The target is a probable nicotinate-nucleotide adenylyltransferase from Actinomycetota, a member of an enzyme family involved in NAD biosynthesis. The site consists mostly of loops, with some helical residues, and mixes aromatic side chains with charged and polar ones.

Target sequence: MRRGIVGGTFDPPHLAHLVVGETAYRQMGLDVVTFIPAGAPWQKLARSVSDADDRWNMTLCAVDGVDYFVADDREVRRDGWSYTIDTLEELPGDDLVLILGADAASRLATWERAKDVLEAATIAVVPRPGTEKRLVEDSLSDADLVWLDAPLLDISGSELRRRARAGASVRFLVREAVWRYIEEHRIYD

Starting design, a 90-residue minibinder: SLLEFIKEKFKELGYAAKLELYKEALEDVAEEVKEFVEEEEEKFDDLDEFIKRAQEVVEALLVSLQYPREIPAVIMKIVPEAVKYYLKNR

Predicted complex (target, then binder):
Amino acid sequence: MRRGIVGGTFDPPHLAHLVVGETAYRQMGLDVVTFIPAGAPWQKLARSVSDADDRWNMTLCAVDGVDYFVADDREVRRDGWSYTIDTLEELPGDDLVLILGADAASRLATWERAKDVLEAATIAVVPRPGTEKRLVEDSLSDADLVWLDAPLLDISGSELRRRARAGASVRFLVREAVWRYIEEHRIYD
Amino acid sequence: SLLEFIKEKFKELGYAAKLELYKEALEDVAEEVKEFVEEEEEKFDDLDEFIKRAQEVVEALLVSLQYPREIPAVIMKIVPEAVKYYLKNR
Repeated sequence: MRRGIVGGTFDPPHLAHLVVGETAYRQMGLDVVTFIPAGAPWQKLARSVSDADDRWNMTLCAVDGVDYFVADDREVRRDGWSYTIDTLEELPGDDLVLILGADAASRLATWERAKDVLEAATIAVVPRPGTEKRLVEDSLSDADLVWLDAPLLDISGSELRRRARAGASVRFLVREAVWRYIEEHRIYD
Repeated sequence: SLLEFIKEKFKELGYAAKLELYKEALEDVAEEVKEFVEEEEEKFDDLDEFIKRAQEVVEALLVSLQYPREIPAVIMKIVPEAVKYYLKNR
């Protein structure tokens, strides 16, 4: 099975996350795209990060009804620090594609056990303004990189949280079910 | 500057040879300490509690950026002095 991995805070999961997953699915012929919300301890980064259970539930809402999208709570359930290499090693037998923005990919060489990450997965990269393709390619010269052609959506979790806390709507920047979850549970009040 | 203070502490702890490799990590730490102090200072009465919270936030940041485990560990030793430096010199 060829599996794409999309990691993130998912606070909230938003349309940019979904477009990246869809693009990777289509352009790389994936069988499934797995969305893995980040776990503790990073979830306490600025007290503005929602509880792991809420981020998990919103992730479920975000992927609901898409046959080739799944959510996985292994990082949310993990005790202690959660590194990407740990997650990749728990998925033996699959042909793994780690999907990253260019900014994250440009730093991959400094990751915990970076060589093992590059051995465990193909790296699919979403272009980002401010990060040149050459910079990413030079930093990972021995890796097979696949560049995705995704539309640039200027949507970020931090901006959505800020808007919601100020009373602005985030409807249509997230899937309807995610928006309803946010409203019903007062996630960003 | 807070960044230069952090760089000097990083070198003093024996990581001078890794300074260039982790330059961006130190920049991220400096920015996070600054933001944390500016946003959260008034919510704490106890300096030790404030510093401990800053350490937790910085640790979580570095783990989220996937830095090797030794980097959060060494940075946790720097954060207390970095917070005090910023409070004194801002």

In the starting design, binder helix 2 forms salt bridges with target Arg47 and Arg107, while helix 3 lies against target Trp42, Leu45, Trp81 and Tyr83. The following loop and the start of helix 4 meet the target around Thr84 and from Thr110 to Glu112. All structures and binding outcomes here are computed, and none comes from experiment.

The first design combines E24A, S64G and P68S, and predicted affinity increases. Binder Ser68 replaces proline's packing against target Trp111 and Glu112 with a backbone-to-backbone hydrogen bond to target Thr110, which binder Leu21 and Tyr22 now also contact. Ala24 gives up a salt bridge to target Arg107, and Gly64 only grazes target Trp42. Binder Tyr67 loses its backbone bond to target Tyr83, and Arg69 its salt bridge to target Asp86. Removing proline frees a backbone NH, which may outweigh these losses, although its effect is not isolated. This becomes the working design.

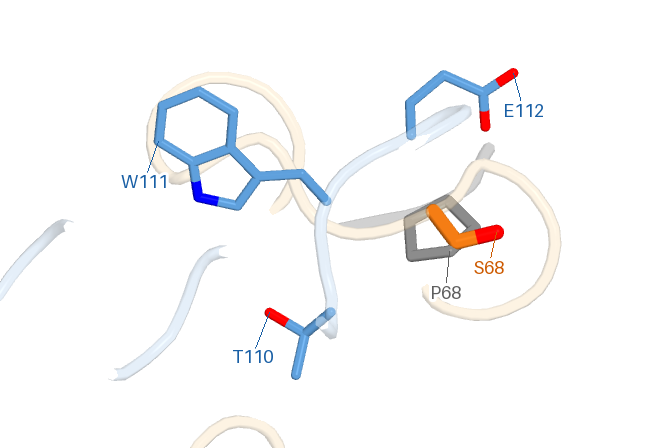
P68S beside target Thr110, Trp111 and Glu112, with the old side chain in gray, the new one in orange and target residues in blue. The close-ups each come from a single predicted structure, whose polar contacts are dashed; the description keeps to bonds found in a majority of the models.

With F36W, L61M and Q66I, the design is expected to be a far weaker binder, and it is set aside. No reliable bound arrangement emerges. In the working design, Phe36 and Leu61 hardly reach the target, whereas loop residue Gln66 hydrogen-bonds to target Thr84 and packs against target Tyr83 and Trp111. Isoleucine has no side-chain amide to make such bonds, so Q66I is the likeliest cause.

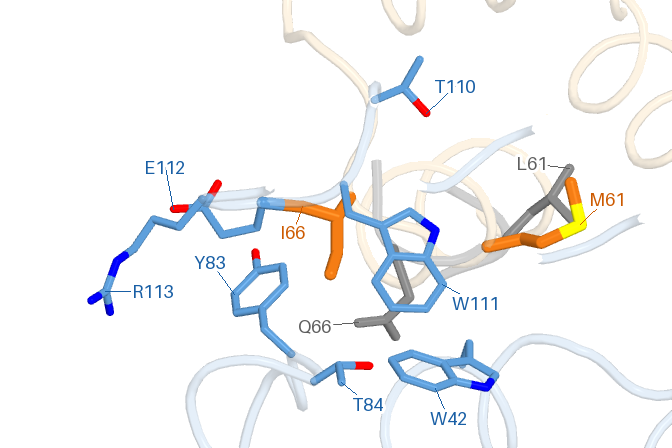
Q66I and L61M with target Trp42, Tyr83, Thr84 and Trp111.

The pair Y67I and P72V is predicted to be helpful. Binder Tyr67 hydrogen-bonds to target Arg107 and rests on Thr110, while the smaller Ile67 only brushes target Tyr83, Thr110 and Glu112. Val72, in helix 4, makes marginal contact with target Tyr83. Elsewhere, binder Glu56 gains packing against target Leu45, and Glu59 a hydrogen bond to target Trp81, suggesting that helix 3 seats better. Both substitutions enter the working design.

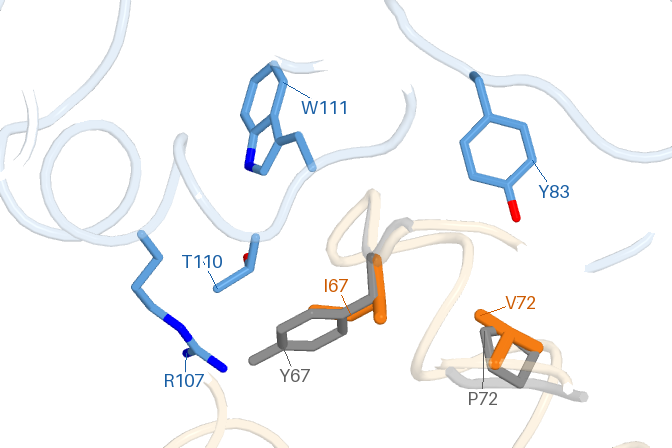
Y67I and P72V with target Tyr83, Arg107, Thr110 and Trp111.

A24D and D28E together are predicted to be harmless but bring no gain. Within helix 2, Asp24 forms a salt bridge to target Arg107 as position 28 loses its own. One ion pair appears to compensate for the other, and the working design stays unchanged.

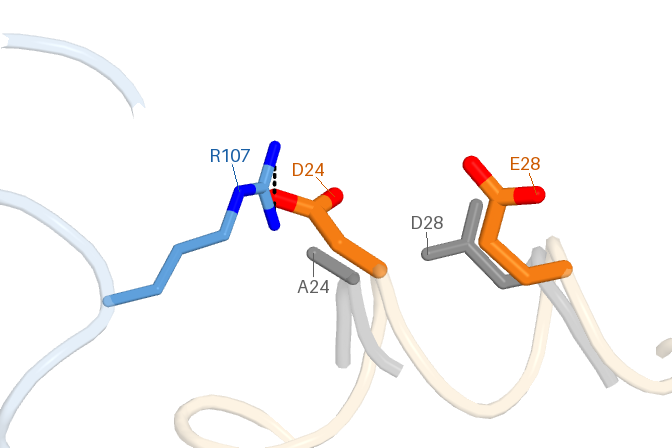
A24D and D28E with target Arg107.

Introducing A60F and R69F decreases predicted affinity. Binder Ala60, in helix 3, fits against target Trp42, Leu45 and Trp81; phenylalanine contacts target Val49 instead, perhaps because it is too large for that space. Phe69 preserves arginine's packing against target Tyr83 and Glu112 but cannot form its salt bridges to target Asp86 and Glu112. Neither substitution is kept.

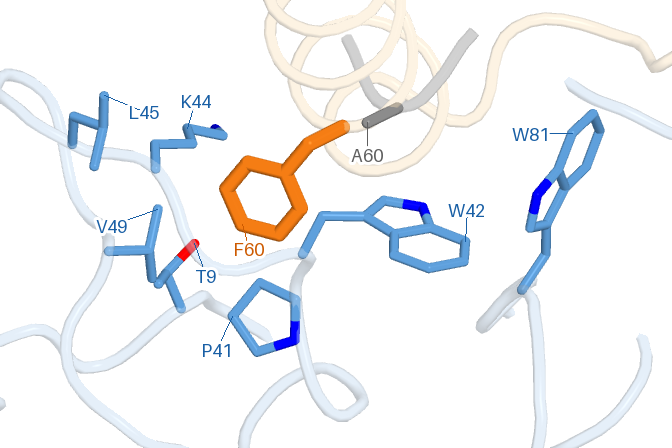
A60F among target Trp42, Leu45, Val49 and Trp81.

At the same positions, A60S and R69Y are predicted to be harmful and are discarded. Binder Ser60 retains packing only with target Trp81, possibly because a hydroxyl suits this nonpolar patch poorly. Tyr69, like phenylalanine, keeps the packing and backbone bond but loses the salt bridges. Loss of the positive charge may contribute in both designs.

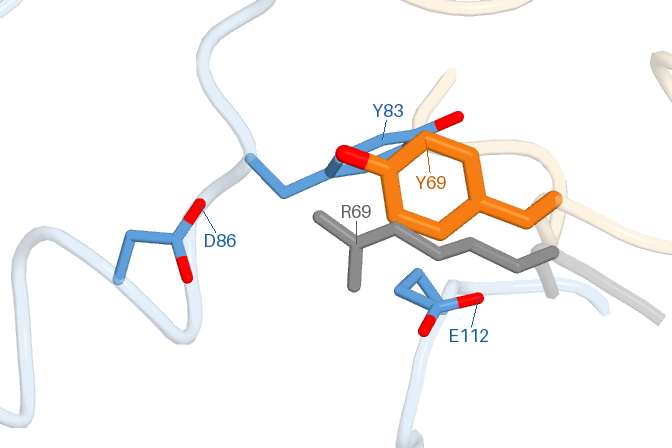
R69Y with target Tyr83, Asp86 and Glu112.

The next design carries F36K, Q66I and I67E, and predicted affinity decreases sharply. The binder cannot be placed on the target with confidence, so the new contacts are unknown. Q66I is shared with the earlier design that behaves this way, which again points to the hydrogen bonds with target Thr84, though the new charges may also matter. The working design stands.

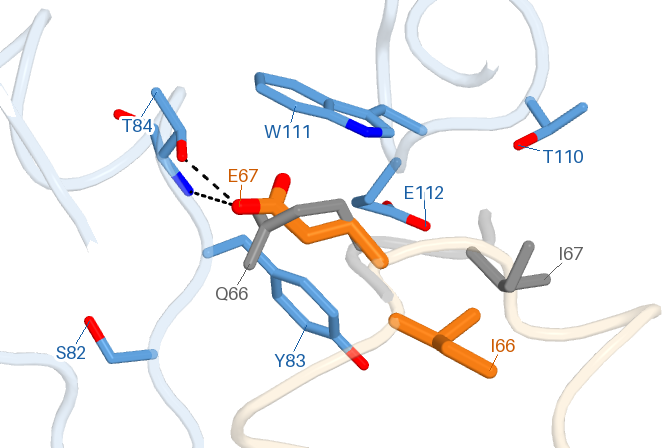
I67E and Q66I with target Tyr83, Thr84, Trp111 and Glu112.

L21M, E56W and E59D give a design expected to be a weaker binder. Met21 still packs against target Thr110, and Asp59 keeps the hydrogen bond to target Trp81. Trp56 extends beyond target Leu45 to Pro41, Trp42, Lys44 and Trp81, and binder Val57 gains contact with target Leu45. These broader contacts do not explain the decline, and the substitutions are dropped.

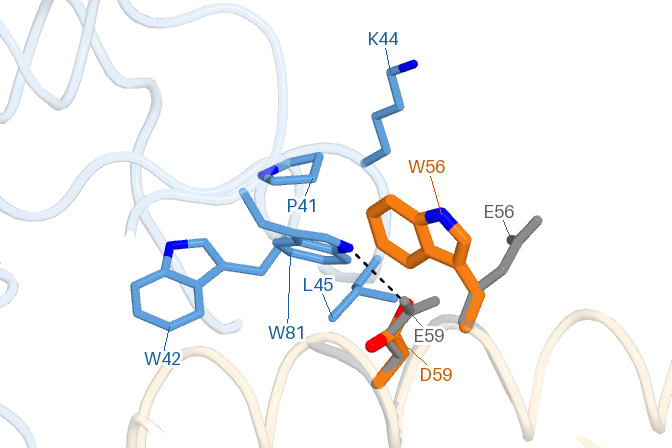
E56W and E59D with target Pro41, Trp42, Lys44, Leu45 and Trp81.

Combining E32V, E59Q and I67K is predicted to be very harmful. Binder Val32 loses a salt bridge to target Arg47, and Gln59 stays against target Trp81 without the hydrogen bond. Lys67 gains hydrogen bonds to target Tyr83 and Thr110, but binder Asp28 no longer pairs with target Arg107, and Ala60 loses contact with target Leu45. Removing acids while adding a lysine plausibly disfavors a site bearing these arginines. The design is not retained.

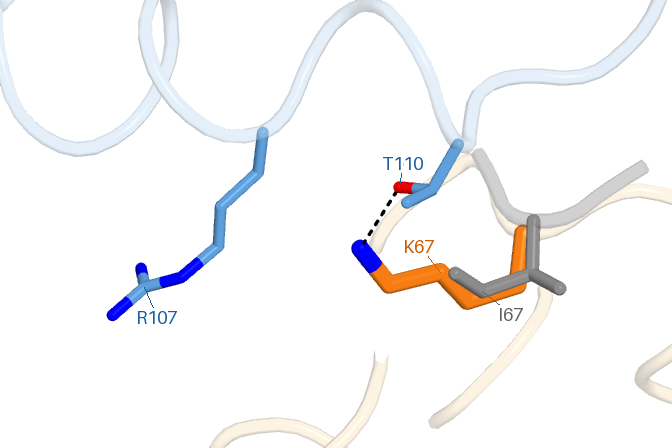
I67K with target Arg107 and Thr110.

After V63P, I67Y and S68E, predicted affinity decreases greatly, leaving the working design as it is. Binder Pro63 keeps valine's contact with target Trp81 but not Tyr83. Tyr67 packs against target Thr110, and Glu68 preserves the backbone bond to it. Binder Glu56 loses its packing with target Leu45, and Glu59 its hydrogen bond to target Trp81, consistent with proline distorting helix 3.

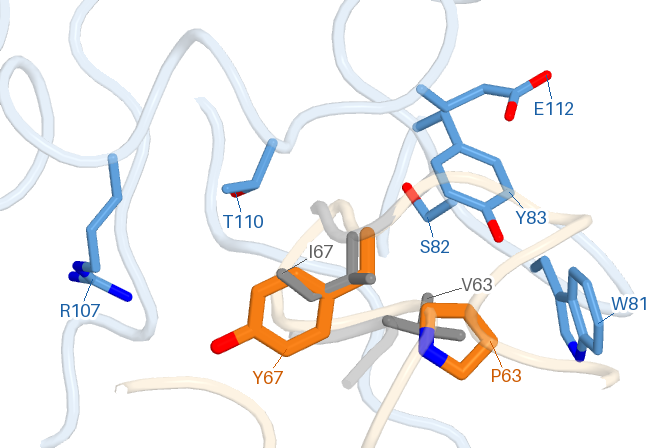
V63P and I67Y with target Trp81, Tyr83, Arg107 and Thr110.

In helix 2, L21I and Y22E are expected to make a weaker binder. Both positions still contact target Thr110, and Ile21 also reaches target Ala109, so the contacts offer no clear reason. Replacing an aromatic ring with a charge at a packing position may carry a cost. Neither substitution is carried forward.

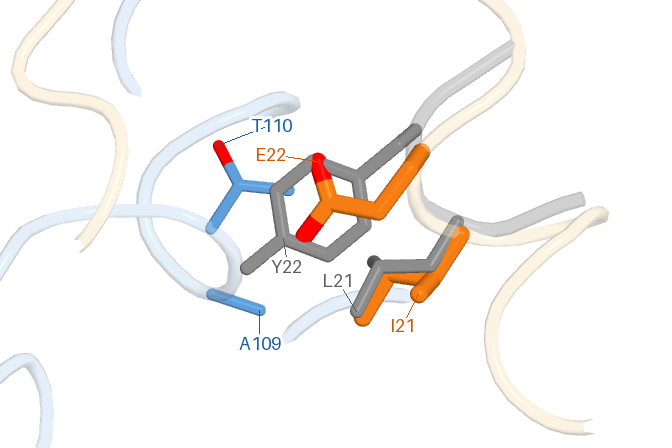
L21I and Y22E with target Ala109 and Thr110.

The loop substitutions Q66N, I67V and S68A increase predicted affinity. Binder Asn66 packs less extensively than glutamine but keeps the hydrogen bonds to target Thr84, the backbone bond to target Glu112 and contact with target Trp111. Val67 gains a backbone hydrogen bond to target Tyr83, and Ala68 maintains the one to target Thr110. Smaller side chains may let the loop settle more comfortably with its polar bonds intact. All three join the working design.

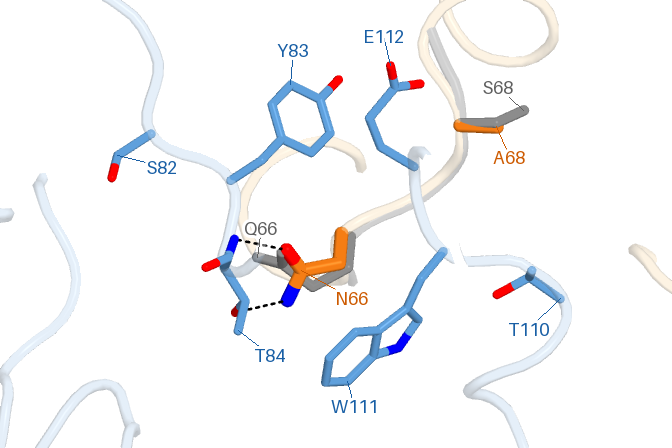
Q66N and S68A with target Tyr83, Thr84, Thr110, Trp111 and Glu112.

A design with L21V, V67Y and R69K is expected to be a much weaker binder and is not adopted. Val21 loses most of leucine's contact with target Ala109 and Thr110. Tyr67 exchanges the backbone bond to target Tyr83 for contact with Thr110 and a hydrogen bond to target Arg107, against which binder Ala24 no longer packs. Lys69 loses the salt bridges to target Asp86 and Glu112 despite its charge, suggesting that arginine's reach and broad guanidinium group matter.

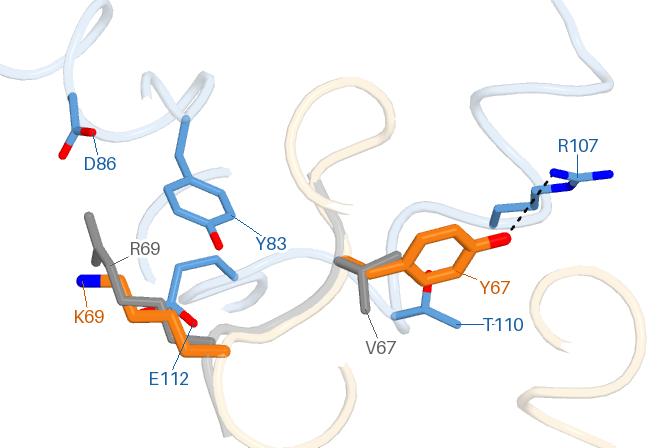
R69K and V67Y with target Tyr83, Asp86, Arg107, Thr110 and Glu112.

V63A, N66Q and V67Y are together predicted to be harmful. The shorter binder Ala63 no longer reaches target Tyr83. Tyr67 again bonds to target Arg107 in place of Tyr83, and binder Ala24 again loses its packing. Gln66 regains packing against target Tyr83 and Thr84, apparently without offsetting these losses. The working design is unchanged.

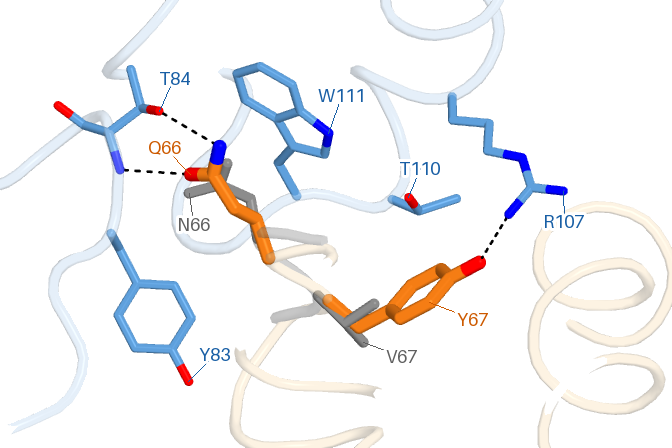
N66Q and V67Y with target Tyr83, Thr84, Arg107, Thr110 and Trp111.

With D28E and F36Q, predicted affinity decreases, and neither is kept. Binder Glu28 loses the salt bridge to target Arg107, while position 36 has no stable target contact before or after. The lost bridge is the likelier cause, since the earlier design containing D28E holds level when Asp24 supplies a replacement.

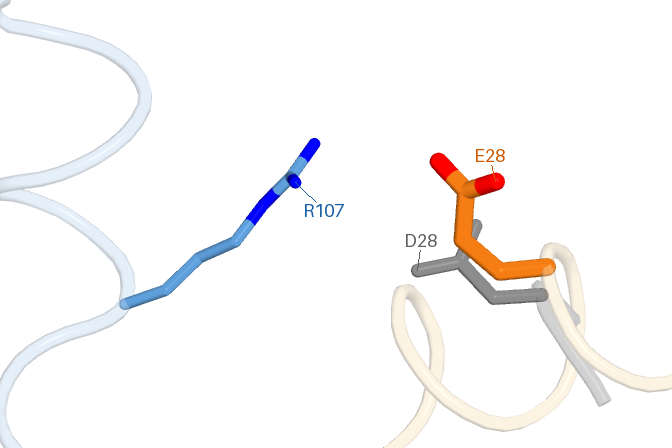
D28E with target Arg107.

The best design overall is the one produced by Q66N, I67V and S68A. It differs from the start by E24A, S64G, Q66N, Y67V, P68A and P72V, has a confidently modelled interface, and is expected to be a far stronger binder than the starting design.

Final sequence: SLLEFIKEKFKELGYAAKLELYKAALEDVAEEVKEFVEEEEEKFDDLDEFIKRAQEVVEALLVGLNVAREIVAVIMKIVPEAVKYYLKNR

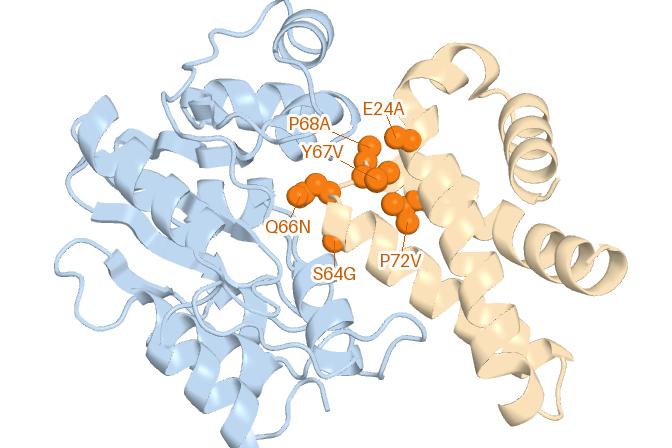
The final complex, with the target in pale blue, the binder in pale orange and side chains that differ from the start as orange spheres.

Because substitutions always come in groups, the preferences of individual positions are inferred. The predictions favor a compact binder loop: an amide at 66, asparagine in the best design, to hydrogen-bond with target Thr84, followed by small residues at 67 and 68 whose backbones bond to target Tyr83 and Thr110. Arginine at binder position 69 suits target Asp86 and Glu112. In helix 3, they favor Glu59, a small nonpolar Ala60 and Val63 against target Trp81, with the valine also reaching target Tyr83. In helix 2, they favor Leu21 and Tyr22 against target Thr110, Asp28 facing target Arg107, and acids at 32 and 35 facing target Arg47.

The predictions disfavor designs with isoleucine at 66, tyrosine or charged residues at 67, proline or alanine at 63, bulky or polar replacements at 60, and lysine or aromatics at 69. They also argue against giving up the remaining salt bridges to the target's arginines without a replacement, or adding bulk simply to touch more of the target.